Designing an antibody Fv against SH3 domain-binding glutamic acid-rich-like protein 3

A tyrosine flanked by an aspartate and a glutamate is the only aromatic residue in this acidic, mostly helical site on SH3 domain-binding glutamic acid-rich-like protein 3. All structures and binding changes here are computed, and none has been checked by measurement.

Target sequence: MSGLRVYSTSVTGSREIKSQQSEVTRILDGKRIQYQLVDISQDNALRDEMRTLAGNPKATPPQIVNGDHYCGDYELFVEAVEQNTLQEFLKLA

Starting Fv: VH: QVQLQQSGPELEKPGASVKISCKASGYTFTFLIMNWVKQSHGKSLEWIGLIRLEDGETSYNQKFRGKATLTVDKSSSTAYMDLLSLTSEDSAVYFCARSYGKRSRFSYWGSGTPVTVSS VL: DIELTQSPAIMSASPGEKVTMTCSASSSVLRIHWYQQKSGTSPKRWIYDTSNLASGVPGRFSGSGSGNSYSLTISSVEAEDDATYYCQQSDELPATFGSGTKVEIK

The predicted pose of the binder on its target:
């Protein structure tokens, strides 16, 4: 199985974060791509893990990783969808 | 491929108003933001403001409040900018530019709409 | 508003030369984005989040910096690099741009 994970938060006042993480999961679900949601609101260690993987101490959800490989943020995900390069982006091919 | 198609060149008299359009085509995302940028004679770039296509939420550069009005037609994925009370200082090329957030880089740019204000 | 000052305003280079341009911010920012604009065209996203090349940008381009001081470097210029390069901050609204560095290739 792929190690595909989407870092998200179930607790946020940001309409931007809510909308972006929902679009990521909706697209992955629609394409029948398996992934694990990681809810960073559960533990500050998860937020720190996300930020370390992203190489950005101020990174916010959504962040996409596969195993030890950082795939990207919302903008890069959307770009991969628009360019029809999602499999490469997710490290599934 | 994502495309931002802007309306054509405008030639107007001082005091007139003009409405320019920017139609987004290709894949559309819920949190799509259209930004507008003024470029005076091929030089400085000035951010005018933004509008979210889903619900019409706007944010303006204070410098352009009263000059520019941003609207959207969600059904056609088209953003509009009205420029009011035109003067020669409004002569410029106006770009629309797409972003995925209010505080973000601009991922795609329209071809630009030249506006010339002459007496 | 965060003011971005680009230097130099214009530079000339011969093919194969290394060029570096700077973008100085009036307040510390987390990152700077760069756009390439050729005469008569719209800007194109070139470098985002300080150091990441946009899709299709040649590897001879690089970006670096932090805080108040950022740069774009072309390791070995080519004729197609003849353009104006703009920096942009996205830390605060209004978004602001530098005044541009025009690179002329001889």

H: and L: mark the binder's heavy and light chains, and unprefixed residues belong to the target. Numbering is sequential along each chain. Each mutant is built on and compared with the parent sequence, the best design so far.

1. In silico, H:Tyr100Leu is expected to leave affinity about the same. In CDR-H3, the tyrosine packs against Tyr74, Glu75 and Val78 and hydrogen-bonds to Glu82. Leucine keeps that packing and a backbone hydrogen bond to Gln20. The Glu82 bond and the H:Glu57 salt bridge to Arg15 disappear at no evident cost. The parent sequence stays.

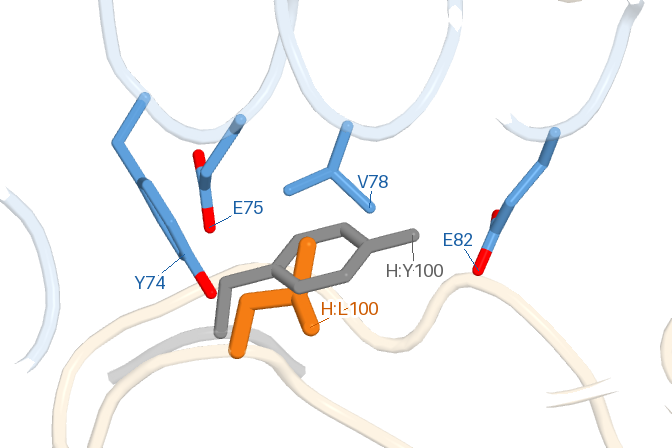
H:Tyr100Leu beside Tyr74, Glu75, Val78 and Glu82, with the old side chain gray, the new one orange and target residues blue. The close-ups each come from a single predicted structure, whose polar contacts are dashed; some don't hold up in repeat predictions, and the text doesn't count them.

2. H:Phe29Leu + L:Tyr48Asn probably leaves the Fv binding less tightly, by prediction. In CDR-H1, leucine still touches Glu23, Val78 and Glu82 but loses the ring's contacts with Ile27 and Val81. The framework asparagine gives up packing against Leu76 and only grazes Glu79. Either loss of hydrophobic contact could be responsible, and neither substitution is kept.

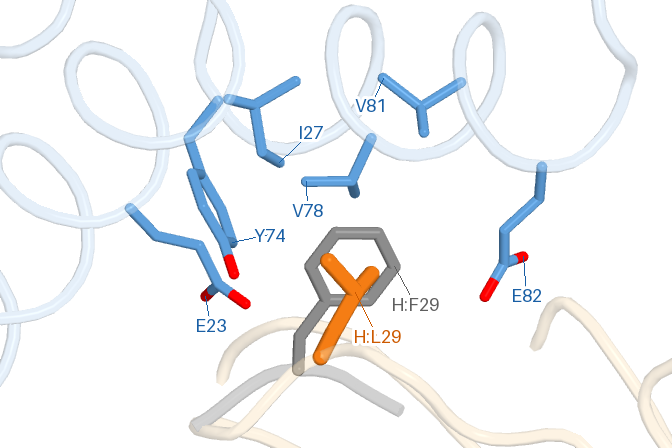
H:Phe29Leu with Glu23, Ile27, Tyr74, Val78, Val81 and Glu82.

3. In simulations of the complex, the H:Arg105Leu mutant is predicted to bind less favorably than the parent sequence. This CDR-H3 arginine forms salt bridges with Asp73 and Glu75, whereas leucine just rests against Glu79. The H:Thr30 backbone bond to Glu23 and the H:Asp55 bridge to Arg15 also go. The paired carboxylates seem to need a positive partner, and arginine stays.

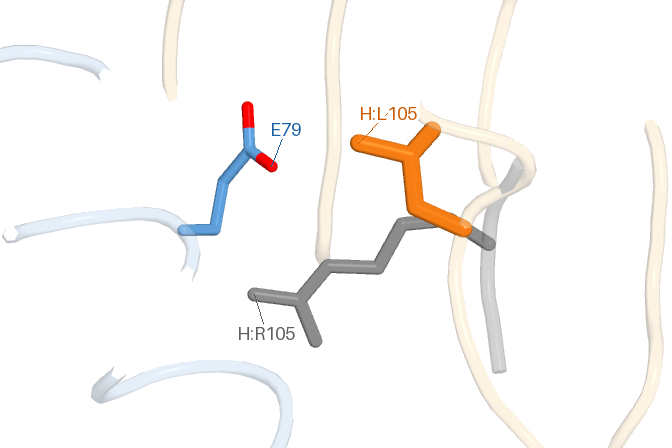
H:Arg105Leu near Glu79, with the old binder laid onto the new pose.

4. The predicted effect of H:Thr30Asn + H:Tyr100Asn is reduced target engagement. The backbone bonds, from CDR-H1 to Glu23 and from CDR-H3 to Gln20, both survive. However, H:Asn100 packs only against Tyr74 and makes no bond to Glu82, while H:Glu57 loses its bridge to Arg15. The two substitutions' effects cannot be separated, and both are dropped.

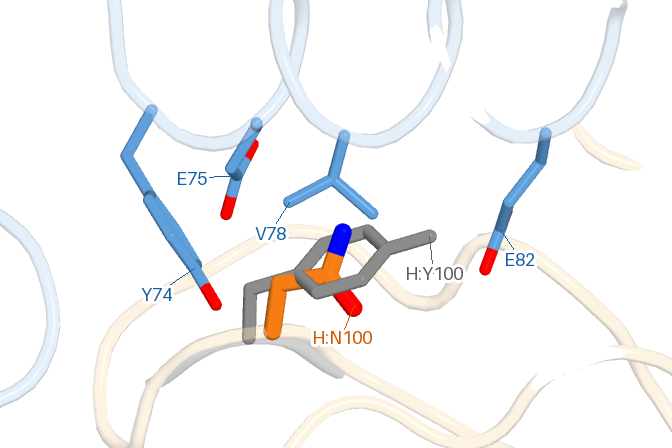
H:Tyr100Asn with Tyr74, Glu75, Val78 and Glu82.

5. After L:Leu30Met, the Fv is expected to bind much as before. This CDR-L1 side chain faces a target loop, where its contact moves from Lys58 to Pro57. That looks like an even trade between similar nonpolar residues, and the parent sequence is unchanged.

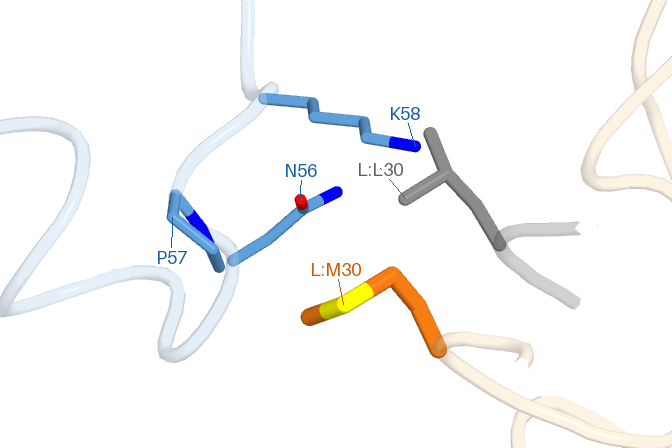
L:Leu30Met beside Asn56, Pro57 and Lys58.

6. Carrying H:Tyr27Ile + H:Arg105Tyr, the Fv is predicted to bind far less readily. H:Tyr27 in CDR-H1 only brushes Ile27, Val81 and Glu82, while H:Arg105 supplies two salt bridges. The mutant cannot be placed reliably on the target, so its contacts are unknown. Losing the arginine is a plausible cause, though H:Tyr27Ile may contribute. Both are discarded.

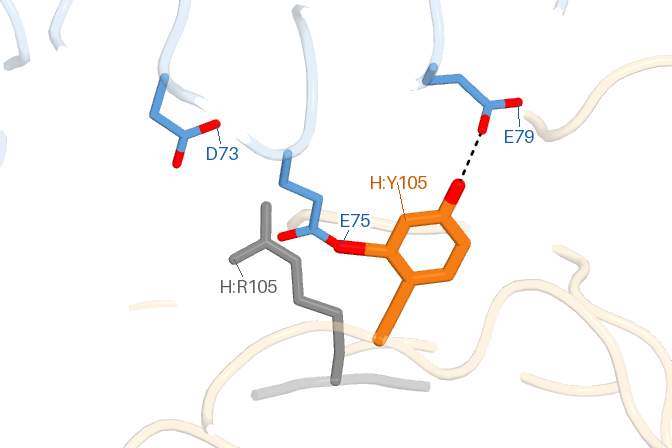
H:Arg105Tyr with Asp73, Glu75 and Glu79.

7. In silico, L:Leu30Tyr is expected to raise affinity. Where leucine touches Lys58, tyrosine lies against Asn56 and Pro57. Aromatic rings often pack well on proline, which may be what methionine lacks here. Elsewhere, H:Arg105 shifts its packing from Glu75 to Leu76, and H:Thr30 loses its backbone bond to Glu23. This mutant becomes the parent sequence.

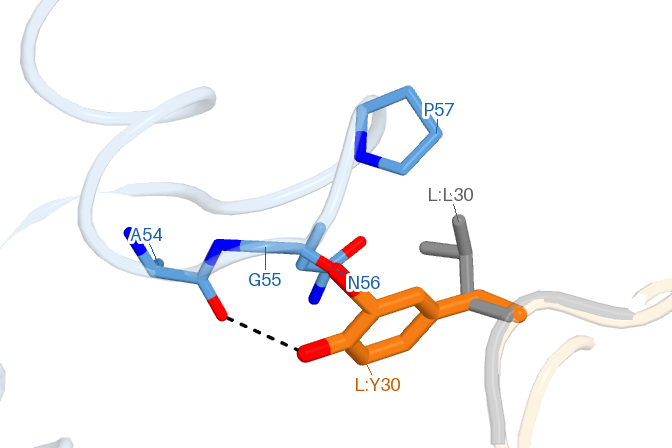
L:Leu30Tyr near Ala54, Gly55, Asn56 and Pro57, with the old binder laid onto the new pose.

8. H:Phe31Leu + H:Ser104Asp probably loosens binding, according to the computation. In CDR-H1, leucine keeps the Ser19 contact and adds Gln20 and Tyr74. In CDR-H3, aspartate replaces serine's hydrogen bond to Glu75 with a negative charge near Asp73 and Glu75. Repulsion may outweigh the gains, which include an L:Arg45 bridge to Glu75, but neither substitution is tested alone. The pair is dropped.

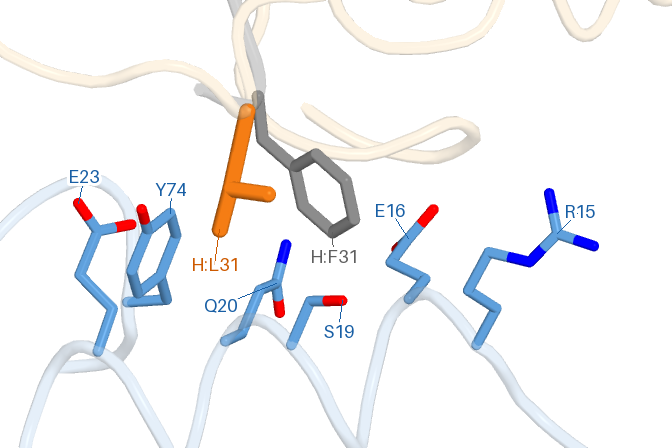
H:Phe31Leu among Arg15, Glu16, Ser19, Gln20, Glu23 and Tyr74.

9. In the modelled complex, the H:Tyr100Phe mutant is expected to bind less favorably than the parent sequence. Removing the hydroxyl costs the Glu82 hydrogen bond but preserves packing against Tyr74, Glu75 and Val78. Leucine loses the same bond without penalty in the earlier background, so the contacts do not readily explain this result. Phenylalanine is not kept.

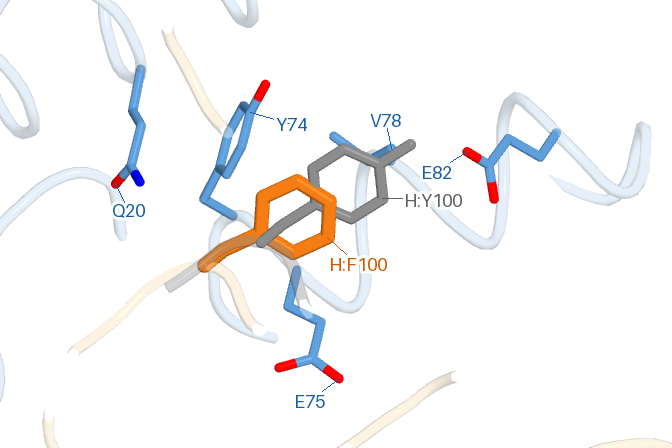
H:Tyr100Phe with Gln20, Tyr74, Glu75, Val78 and Glu82.

10. The computed effect of L:Asp49Glu is weaker engagement. The CDR-L2 aspartate only skims Leu76 in this parent sequence, and the longer glutamate brings its charge close to Asp73. Repulsion is a reasonable explanation, even though H:Thr30 regains its backbone bond to Glu23. Aspartate stays.

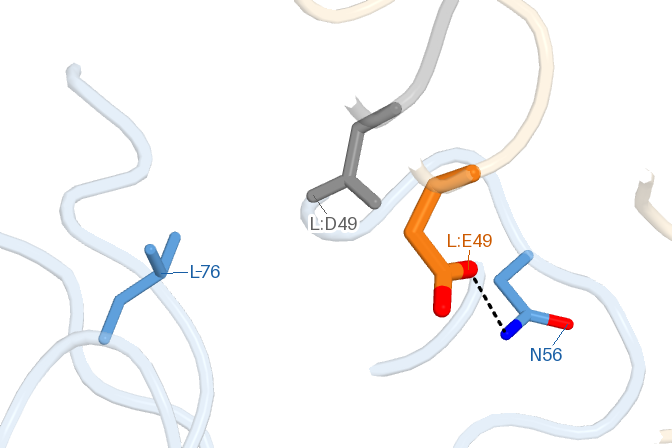
L:Asp49Glu with Asn56 and Leu76.

11. After H:Tyr100Gly + H:Ser107Ala, the Fv is expected to bind tighter. Glycine keeps only the backbone bond to Gln20, and alanine, also in CDR-H3, sits as lightly against Glu75 and Glu79 as serine does. The gains lie elsewhere: H:Val2 packs against Glu82, and H:Glu54 bridges to Arg15. Perhaps the loop settles differently with smaller residues, but neither substitution can take sole credit. Both are carried forward.

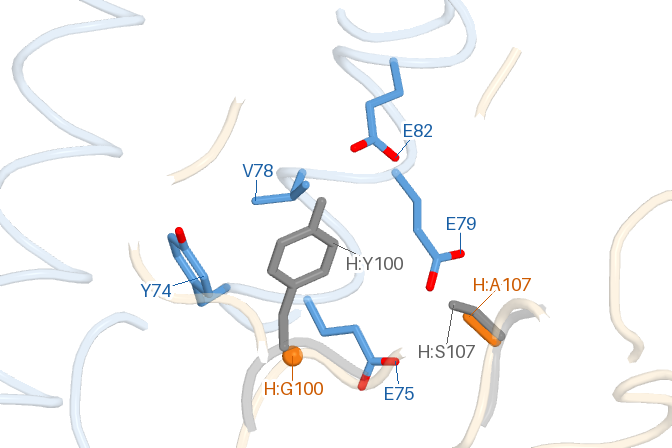
H:Tyr100Gly + H:Ser107Ala with Tyr74, Glu75, Val78, Glu79 and Glu82.

12. H:Phe29Ser + H:Gly101Phe probably leaves binding about as tight, as modelled. Serine trades packing against Ile27, Val78, Val81 and Glu82 for hydrogen bonds to Glu23 and Tyr74. In CDR-H3, a glycine that hardly reaches Glu16 becomes a ring lying against Asp73, Tyr74 and Glu75, while H:Gly100 loses its Gln20 bond. Gains and losses may cancel, and the parent sequence stays.

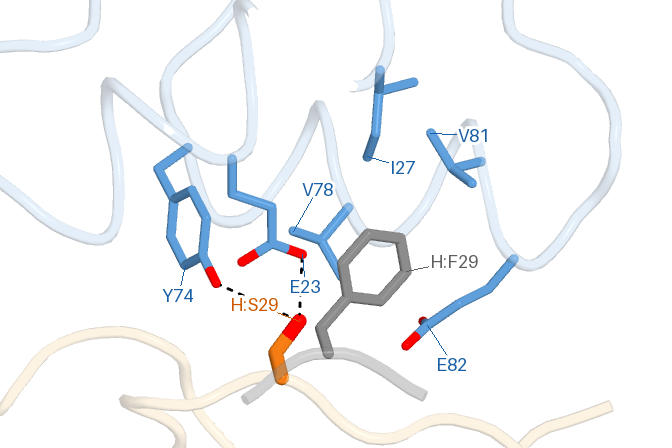
H:Phe29Ser with Glu23, Ile27, Tyr74, Val78, Val81 and Glu82.

13. In simulations, the H:Met34Ile + H:Arg52Ile mutant is predicted to bind more favorably than the parent sequence. H:Arg52 in CDR-H2 holds a positive charge near Arg15, whereas isoleucine makes no lasting target contact. Neither does H:Met34 in CDR-H1, nor its replacement. H:Phe31 gains backbone bonds to Glu23 and Tyr74 and packs against Tyr74, although H:Tyr108 loses a hydrogen bond to Gln83. Relief of repulsion, internal repacking or both could be at work. The pair joins the parent sequence.

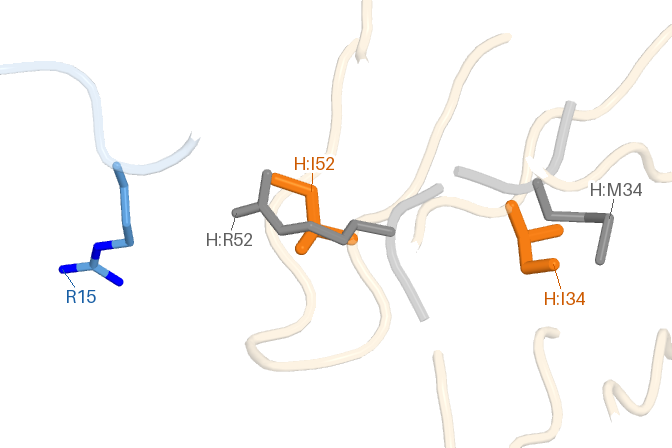
H:Met34Ile + H:Arg52Ile with Arg15.

14. The predicted effect of H:Arg105Lys is sharply reduced engagement. Arginine bridges Asp73 and Glu75, makes a backbone bond to Glu75 and packs against Leu76, but lysine scarcely reaches any of them. H:Phe31 also loses its Glu23 bond and Tyr74 packing. Charge alone seems insufficient, perhaps because spanning two carboxylates takes the broad guanidinium group. Lysine is rejected.

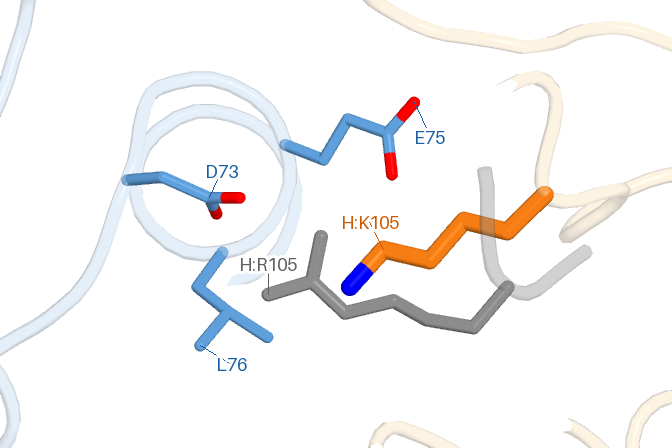
H:Arg105Lys beside Asp73, Glu75 and Leu76.

15. With H:Thr30Val + H:Arg105His, the Fv is predicted to bind far less readily. Valine, which has no hydroxyl, loses both the side-chain and backbone bonds to Glu23. Histidine, shorter and mostly neutral, touches Glu75 but forms neither salt bridge, and H:Tyr108 comes away from Glu79. Both substitutions may contribute, and neither is kept.

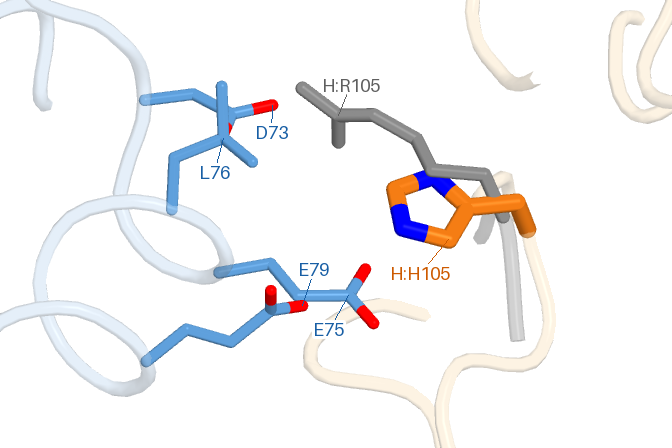
H:Arg105His with Asp73, Glu75, Leu76 and Glu79.

The best design overall is mutant 13, which carries H:Met34Ile + H:Arg52Ile + H:Tyr100Gly + H:Ser107Ala + L:Leu30Tyr. It is predicted to bind far better than the starting Fv, and its interface is modelled with confidence.

Final Fv: VH: QVQLQQSGPELEKPGASVKISCKASGYTFTFLIINWVKQSHGKSLEWIGLIILEDGETSYNQKFRGKATLTVDKSSSTAYMDLLSLTSEDSAVYFCARSGGKRSRFAYWGSGTPVTVSS VL: DIELTQSPAIMSASPGEKVTMTCSASSSVYRIHWYQQKSGTSPKRWIYDTSNLASGVPGRFSGSGSGNSYSLTISSVEAEDDATYYCQQSDELPATFGSGTKVEIK

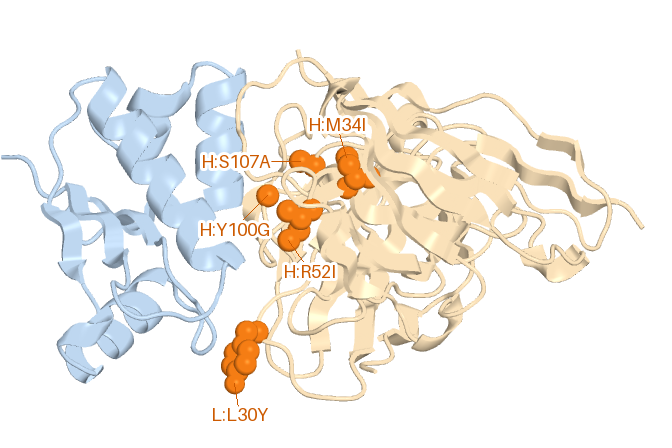
The final complex, with the target pale blue, the binder pale orange and side chains that differ from the start as orange spheres.

Against this target, the predictions most clearly favor H:Arg105 spanning Asp73 and Glu75, since every mutant replacing it fares worse. Other charge pairs surround it: H:Arg98 with Glu82, L:Arg45 with Glu79, H:Asp55 with Arg15 and L:Asp91 with Lys58. Aromatics supply much of the packing, with H:Phe29 on Ile27, Val78 and Val81, H:Phe31 on Tyr74, L:Tyr48 on Leu76 and L:Tyr30 on Pro57. The small hydroxyl residues H:Thr30 and H:Ser104 bond to Glu23 and Glu75, respectively.

The predictions also favor H:Gly100 with H:Ala107, and H:Ile34 with H:Ile52, though each combination is tested only as a pair. They argue against shrinking the aromatics at H:29 and L:48 together, and for keeping acidic side chains away from Asp73 and Glu75 and, more tentatively, positive ones away from Arg15.